# Reading a minibinder interface, edit by edit

The starting design is an 83-residue minibinder that lays its strands and neighbouring loops against helices of its target, a zinc finger CGNR domain-containing protein from Actinomycetes.

Target sequence: MRQPGDRAPAPGPLALVQDLLNTVDIEAGRDRLRTIAELTAFAAAHGATGLSFTDSDVTETRRFREALRDACRGHTGNEVPSASAAALRYTLATSPLLLTIDATGAARAVPATGLGGSAALIAEVAAAILNAATAGTWPRLKACAAHRCQWVYYDHSPAGRGRWCTMSVCGSRAKMRVYRAGRSVGPSAG

Starting design: MEKGKAKSLTVEKSGDTATVTLDSDEYKFTATTKQVPGHPNLFKGYDSKNEVLIYVEFEPNGSAKVPLFTAEDAVEFIYDKNQ

Predicted complex (target, then binder):
Amino acid sequence: MRQPGDRAPAPGPLALVQDLLNTVDIEAGRDRLRTIAELTAFAAAHGATGLSFTDSDVTETRRFREALRDACRGHTGNEVPSASAAALRYTLATSPLLLTIDATGAARAVPATGLGGSAALIAEVAAAILNAATAGTWPRLKACAAHRCQWVYYDHSPAGRGRWCTMSVCGSRAKMRVYRAGRSVGPSAG
Amino acid sequence: MEKGKAKSLTVEKSGDTATVTLDSDEYKFTATTKQVPGHPNLFKGYDSKNEVLIYVEFEPNGSAKVPLFTAEDAVEFIYDKNQ
């Protein structure tokens, strides 16, 4: 999936999370997770082949995606709404994880065995998030501060304080809205 | 989370299912929920159109939280077993 501006995709397991969140383009009004076929294609593109989904799984995955976007807005200082925090808690209860320790002694989270449908996919995402949090990379996955955009990007900057997905694009559009508002005192039909 | 005001709410548990009947200003439905594996007090279901996610989280006293999630709303109802 194309990332905003020149930004590289999120590292390692966060690429899955970034791609999930960017299945919707809020500015364009396009959502690529509206159907079982689209959800199946998304899962397959990320190595989760053989999952069967229902219409209920589509609904759950889309709600989880938007609650998770709100969590990413939390990484730039916005409050995570209590409704989104609750949605995450209830959804994640049906997507449990296991701790594994490999031959090098490295610990990581993986989905519990026996999960199907959206529970399996969401467990993969949850494992990716937990592993990224342990690596210190989770707080850098952010939703663009421009309210009409909210595209998810990984902040590679040294200070980790980026707020917009593409500073040259989203920043310019904010400046253009201020400029046009200043011109509204001219001759207007409206 | 916003607390809902129900005109009526019943929760009838039978084995691994719980049937939720809710009448409120915004929601009116009957839905079957299923026990979540590994979480004996948590049940999950959907309305008939698969647009409302419905949970039932039982308390030790038999009362329950009934949170609902849609694309735009999140609201929690309380089932009081002693009503």

The binder's Leu42, Tyr55, Pro67 and Phe69 gather around the target's Tyr90. Binder Lys44 forms a salt bridge with target Glu60, and binder Glu57 forms another with target Arg89. All structures and binding effects here are computer predictions, not measurements.

Each round makes one edit to the incumbent, the best binder so far.

## Round 1

Q: Binder Glu57 pairs with target Arg89 and hydrogen-bonds to target Tyr90. What happens with tryptophan in place of Glu57?

A: The variant is inferior by the score. Tryptophan rests against target Tyr90 and Ala93, but this probably cannot repay the lost polar bonds. A backbone hydrogen bond between binder Asn50 and target Thr59 also goes.

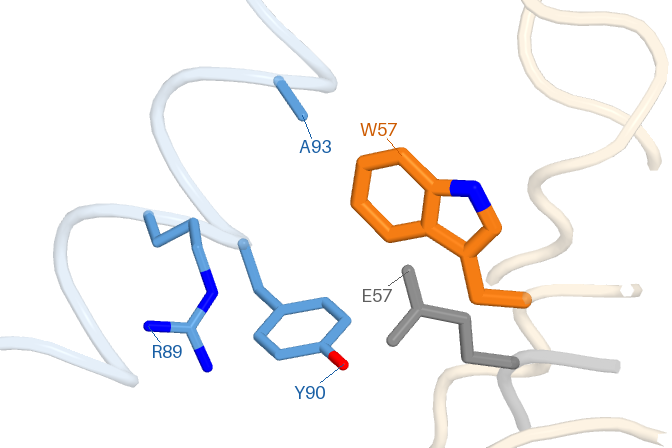
Tryptophan (orange) in place of Glu57 (gray), with target Arg89, Tyr90 and Ala93 (blue). Only one of the repeated predictions is pictured each time, with dashes for its possible hydrogen bonds; the discussion ignores those that don't recur across predictions.

## Round 2

Q: How does tryptophan fare in place of Thr70, a loop residue whose backbone hydrogen-bonds to target Arg63?

A: By the score, it is inferior. Packing against Arg63 replaces the hydrogen bond, and binder Asn50 loses contacts with target Ser56 and Thr59. The bulk may unsettle the fit.

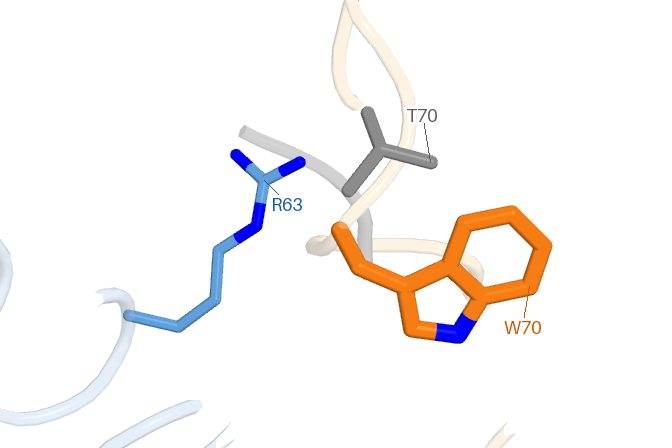
Tryptophan in place of Thr70, with target Arg63.

## Round 3

Q: Binder Phe69, on a strand, nestles among target Arg63, Ala86, Ala87 and Tyr90. What about tyrosine in place of Phe69?

A: The result is far inferior by the score, and no reliable bound arrangement emerges. Possibly the rigid ring forces its new hydroxyl into a spot without room or a partner.

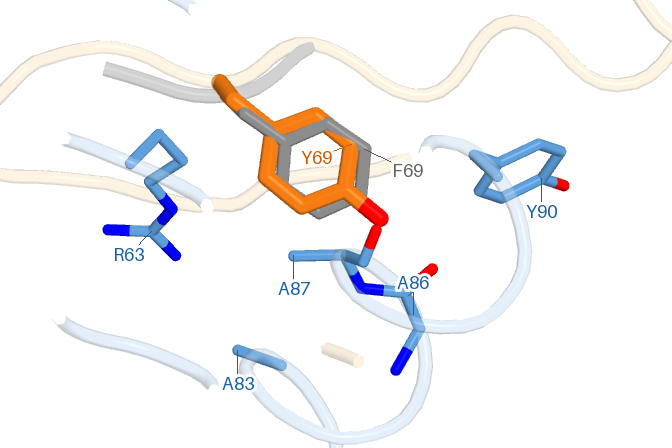
Tyrosine in place of Phe69, overlaid on the incumbent's pose, with target Arg63, Ala83, Ala86, Ala87 and Tyr90.

## Round 4

Q: From a binder loop, His39 touches target Ala93 and hydrogen-bonds to its backbone. What does glutamate do in place of His39?

A: This design is far inferior by the score and cannot be placed with confidence. Glutamate may be unable to mimic the ring's fit against Ala93.

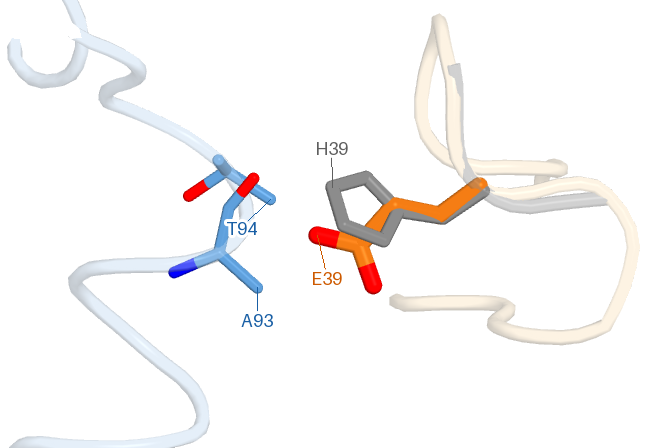
Glutamate in place of His39, overlaid on the incumbent's pose, with target Ala93 and Thr94.

## Round 5

Q: Binder Glu72, in a loop, only grazes target Arg63. What comes of aspartate in place of Glu72?

A: The variant is superior by the score and becomes the incumbent. The shorter acid has no lasting target contact, and binder Asn50 loses its backbone bond to target Thr59, so the contacts do not explain the gain.

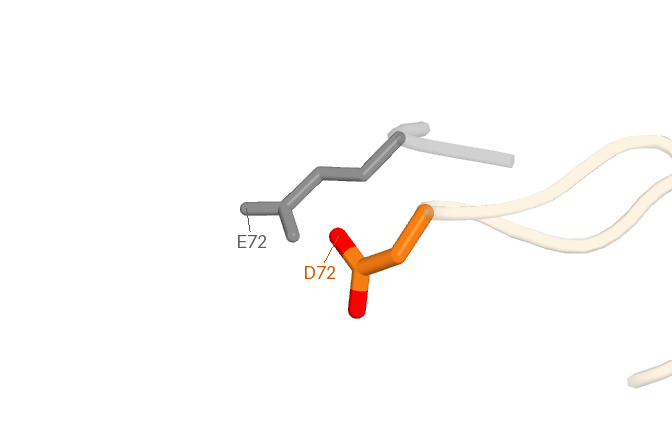
Aspartate in place of Glu72, with no target residue near enough to draw.

## Round 6

Q: Binder Val36 leans from its loop onto target Thr94. How does serine do in place of Val36?

A: It is far inferior by the score. Serine scarcely reaches Thr94, the binder shifts, and its Thr70 loses the backbone bond to target Arg63. Valine's branched, nonpolar shape probably helps seat the binder.

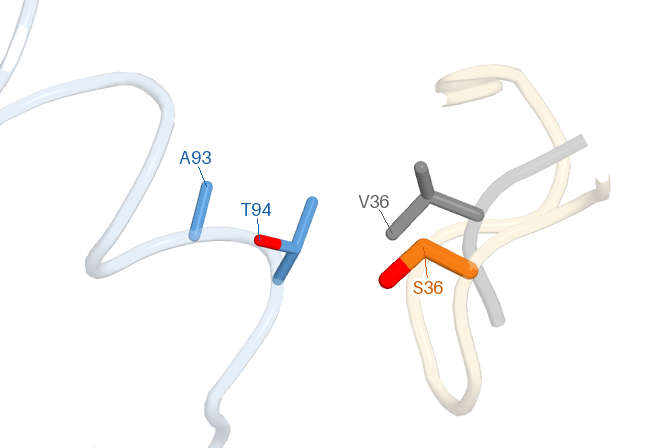
Serine in place of Val36, with target Ala93 and Thr94.

## Round 7

Q: What happens with arginine in place of Phe69, the ring lying among target Arg63, Ala86, Ala87 and Tyr90?

A: The two are about level by the score, and the incumbent stays. Arginine only brushes target Thr59, Ala83, Ala86, Ala87 and Tyr90. New packing elsewhere may compensate: binder Val36 meets target Ala93, and binder Tyr46 meets target Asp55.

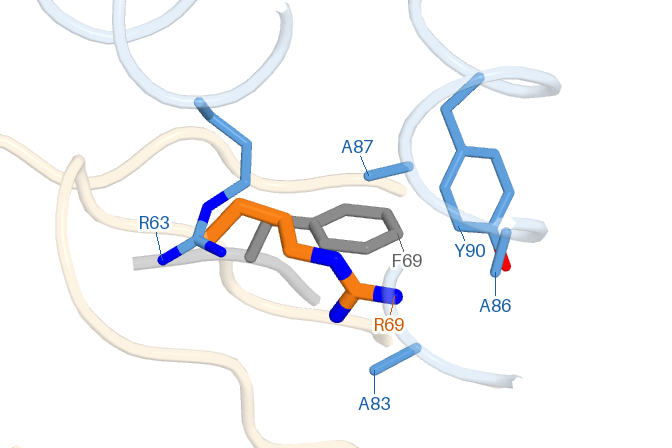
Arginine in place of Phe69, with target Arg63, Ala83, Ala86, Ala87 and Tyr90.

## Round 8

Q: And leucine in place of Phe69, facing that same target patch?

A: By the score this is roughly a tie, so phenylalanine remains. Leucine contacts target Arg63 and Ala87, and binder Asn50 regains its backbone bond to target Thr59. An aromatic ring seems dispensable here.

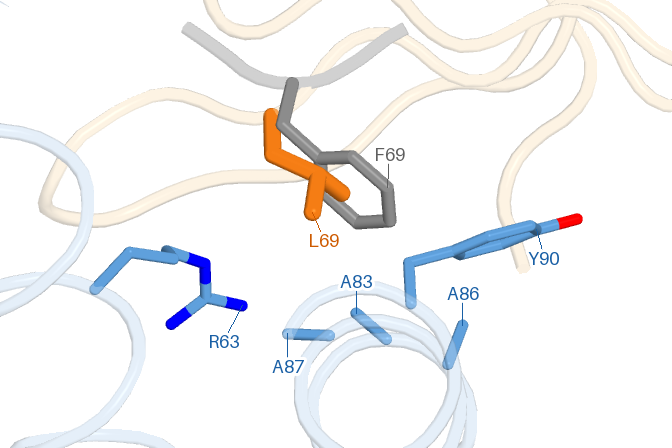
Leucine in place of Phe69, with target Arg63, Ala83, Ala86, Ala87 and Tyr90.

## Round 9

Q: How does that patch receive lysine in place of Phe69?

A: Lysine is inferior by the score. It lies against target Ala87 and Tyr90 but brings its positive charge near target Arg63, which loses its bond to binder Thr70. Repulsion is plausible, and arginine's more diffuse, differently placed charge may escape it.

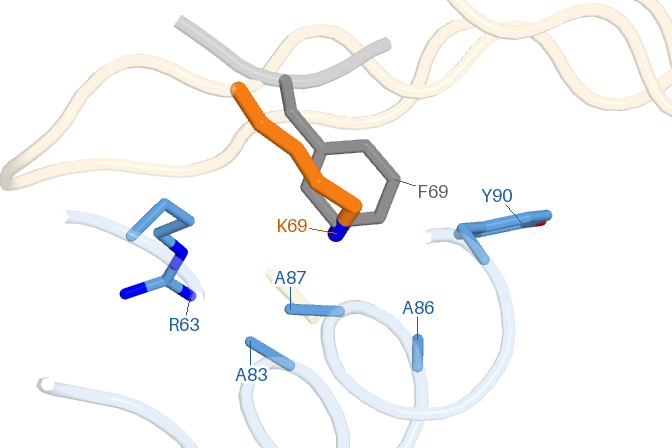
Lysine in place of Phe69, with target Arg63, Ala83, Ala86, Ala87 and Tyr90.

## Round 10

Q: Binder Pro67, on a strand, sits against target Tyr90. What follows from lysine in place of Pro67?

A: Superior by the score, this variant takes over as incumbent. Lysine both touches and hydrogen-bonds to Tyr90, while binder Tyr46 gains contacts with target Asp55 and Thr59. These may outweigh the like charge of nearby target Arg89 and the loss of binder Thr70's backbone bond.

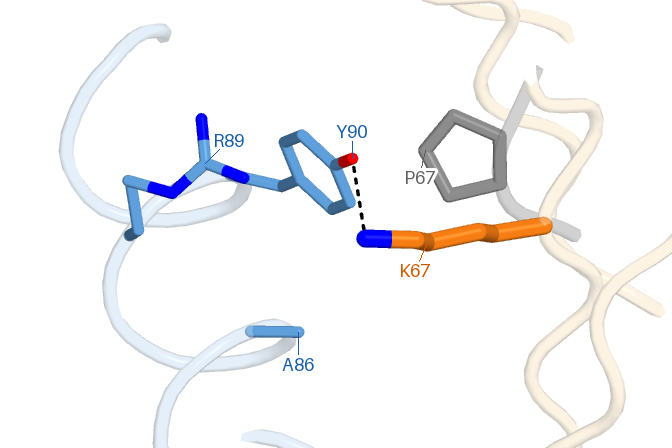
Lysine in place of Pro67, with target Ala86, Arg89 and Tyr90.

## Round 11

Q: Binder Asp73, in a loop, makes glancing contact with target Arg63. What about glutamate in place of Asp73?

A: The edit is superior by the score and is kept. Contact with Arg63 stays marginal. A longer acid might better complement that positive charge, but the contacts show no clear cause.

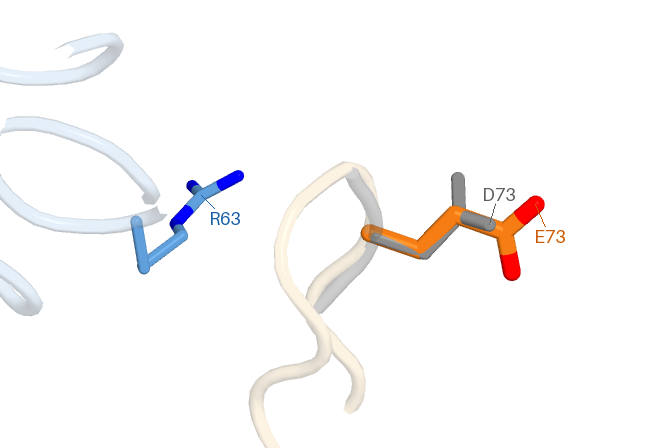
Glutamate in place of Asp73, with target Arg63.

## Round 12

Q: What does isoleucine do in place of Phe58, a strand residue with no persistent target contact?

A: The score is essentially unchanged, and the incumbent stands. Isoleucine does not engage the target either, which probably explains the indifference.

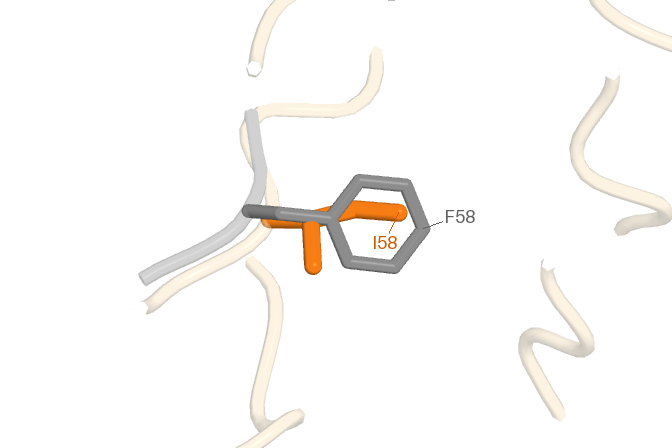
Isoleucine in place of Phe58, with no target residue near enough to draw.

## Round 13

Q: Binder Lys44 reaches from a strand to form a salt bridge with target Glu60. How does leucine fare in place of Lys44?

A: By the score it is far inferior, with no dependable placement on the target. Leucine cannot pair with an acid, suggesting that the bridge anchors the interface.

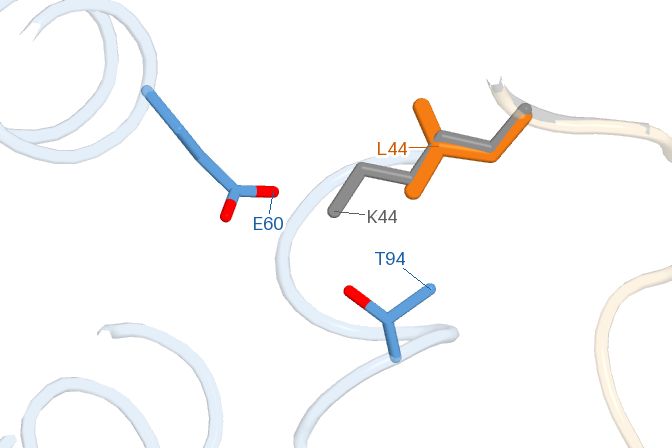
Leucine in place of Lys44, overlaid on the incumbent's pose, with target Glu60 and Thr94.

## Round 14

Q: The incumbent's His39 rests on target Ala93. What happens with valine in place of His39?

A: Valine is far inferior by the score, and the binder's position becomes uncertain. Since an acid and a small nonpolar residue both fail, histidine's particular shape and polarity probably matter.

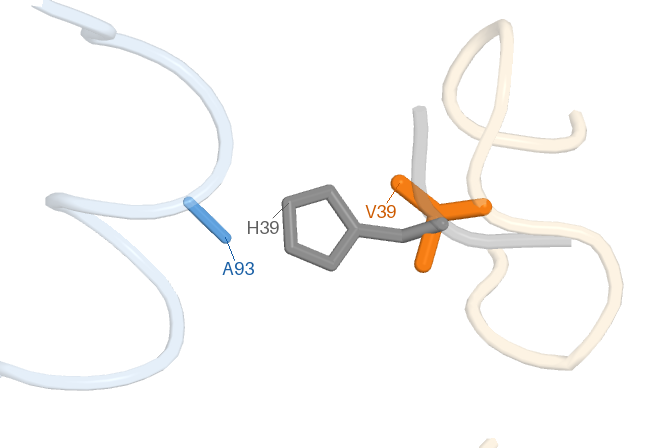
Valine in place of His39, overlaid on the incumbent's pose, with target Ala93.

## Round 15

Q: Binder Ala71, in a loop, touches target Arg62. What comes of threonine in place of Ala71?

A: The designs are comparable by the score, so alanine stays. Threonine keeps the contact and adds a backbone hydrogen bond to target Arg63, apparently worth little overall.

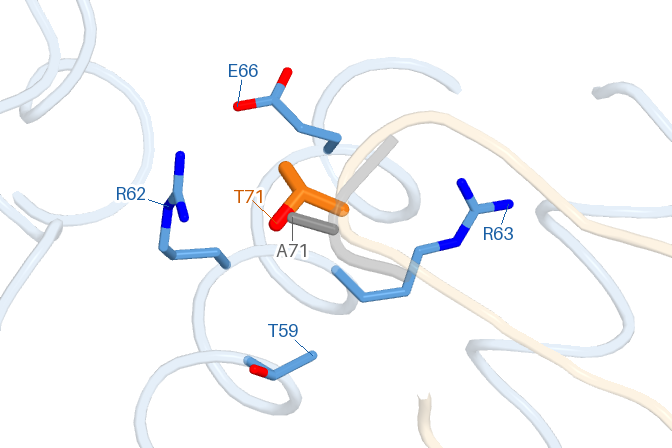
Threonine in place of Ala71, with target Thr59, Arg62, Arg63 and Glu66.

## Round 16

Q: Binder Tyr55, on a strand, hydrogen-bonds to target Glu60 and presses against target Tyr90. What about arginine in place of Tyr55?

A: The variant is far inferior by the score and yields no convincing complex. Arginine could in principle pair with Glu60, but it likely cannot replace the ring's packing.

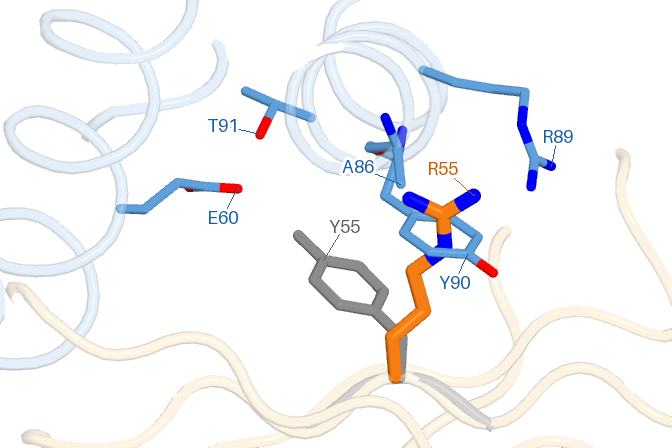
Arginine in place of Tyr55, overlaid on the incumbent's pose, with target Glu60, Ala86, Arg89, Tyr90 and Thr91.

## Round 17

Q: What happens with phenylalanine in place of Tyr55, facing the same target Glu60 and Tyr90?

A: It is about even by the score, and tyrosine is retained. The bond to Glu60 disappears while packing with Tyr90 survives, so the ring appears to matter more than the hydroxyl.

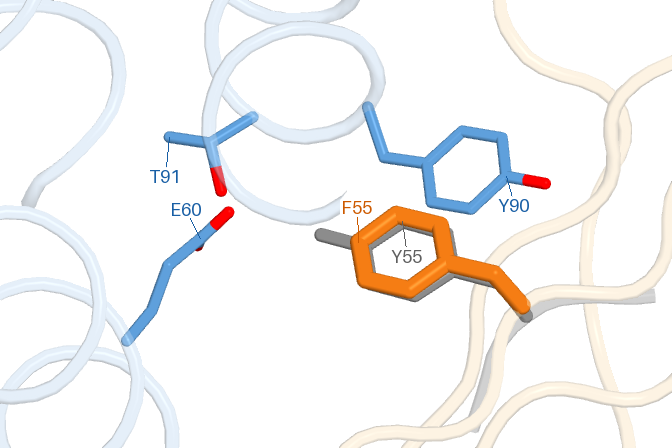
Phenylalanine in place of Tyr55, with target Glu60, Tyr90 and Thr91.

## Round 18

Q: Binder Lys67 touches and hydrogen-bonds to target Tyr90, close to target Arg89. How does proline fare in place of Lys67?

A: Proline is superior by the score and is carried forward. It sits against Tyr90 without crowding like charges. Binder Lys44 gains a hydrogen bond to target Thr94, while binder Tyr55 loses its bond to target Glu60.

Charge relief alone cannot explain this, because round 10 favors the opposite edit. Only binder position 73 differs between the comparisons, so context or variability in the predictions may be responsible.

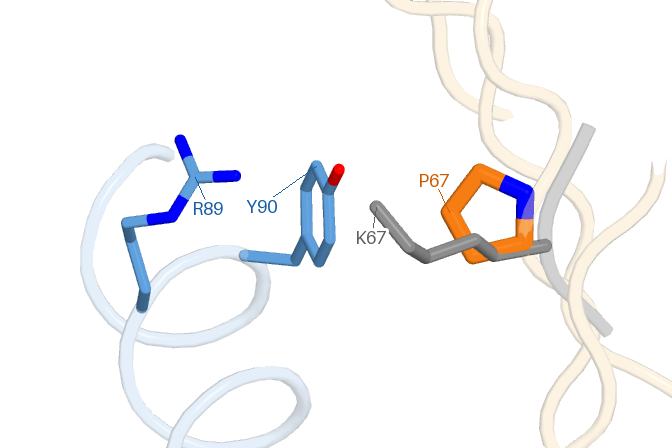
Proline in place of Lys67, with target Arg89 and Tyr90.

## What this target wants

Best design overall: MEKGKAKSLTVEKSGDTATVTLDSDEYKFTATTKQVPGHPNLFKGYDSKNEVLIYVEFEPNGSAKVPLFTADEAVEFIYDKNQ

This design is far superior to the start by the score, and its interface is predicted with confidence. It differs only by aspartate in place of Glu72 and glutamate in place of Asp73, neither of which makes a firm target contact.

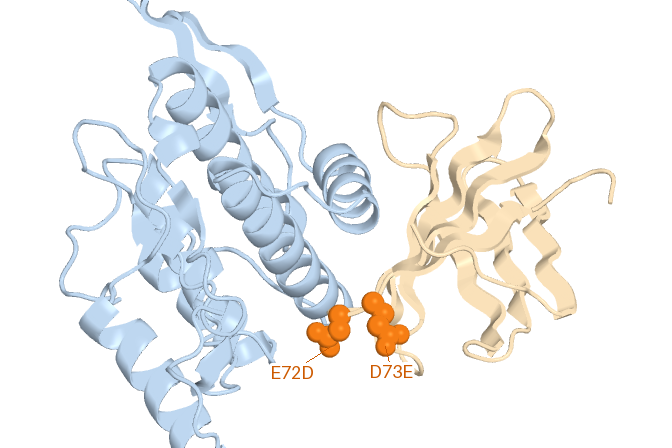
The final complex, with the target pale blue, the binder pale orange and the binder's Asp72 and Glu73 as orange spheres.

The predictions favor a binder with an aromatic ring at 55 against target Tyr90, and with complementary charges: Lys44 facing target Glu60, and Glu57 facing target Arg89. They also favor histidine at 39 beside target Ala93, nonpolar valine at 36 on target Thr94, and the acidic loop pair Asp72 and Glu73. Binder position 69 accepts phenylalanine, leucine or arginine, while 67 shows no consistent preference between proline and lysine.

The predictions disfavor tryptophan at binder positions 57 and 70, and lysine at 69. They weigh most heavily against tyrosine at 69, serine at 36, glutamate or valine at 39, leucine at 44 and arginine at 55.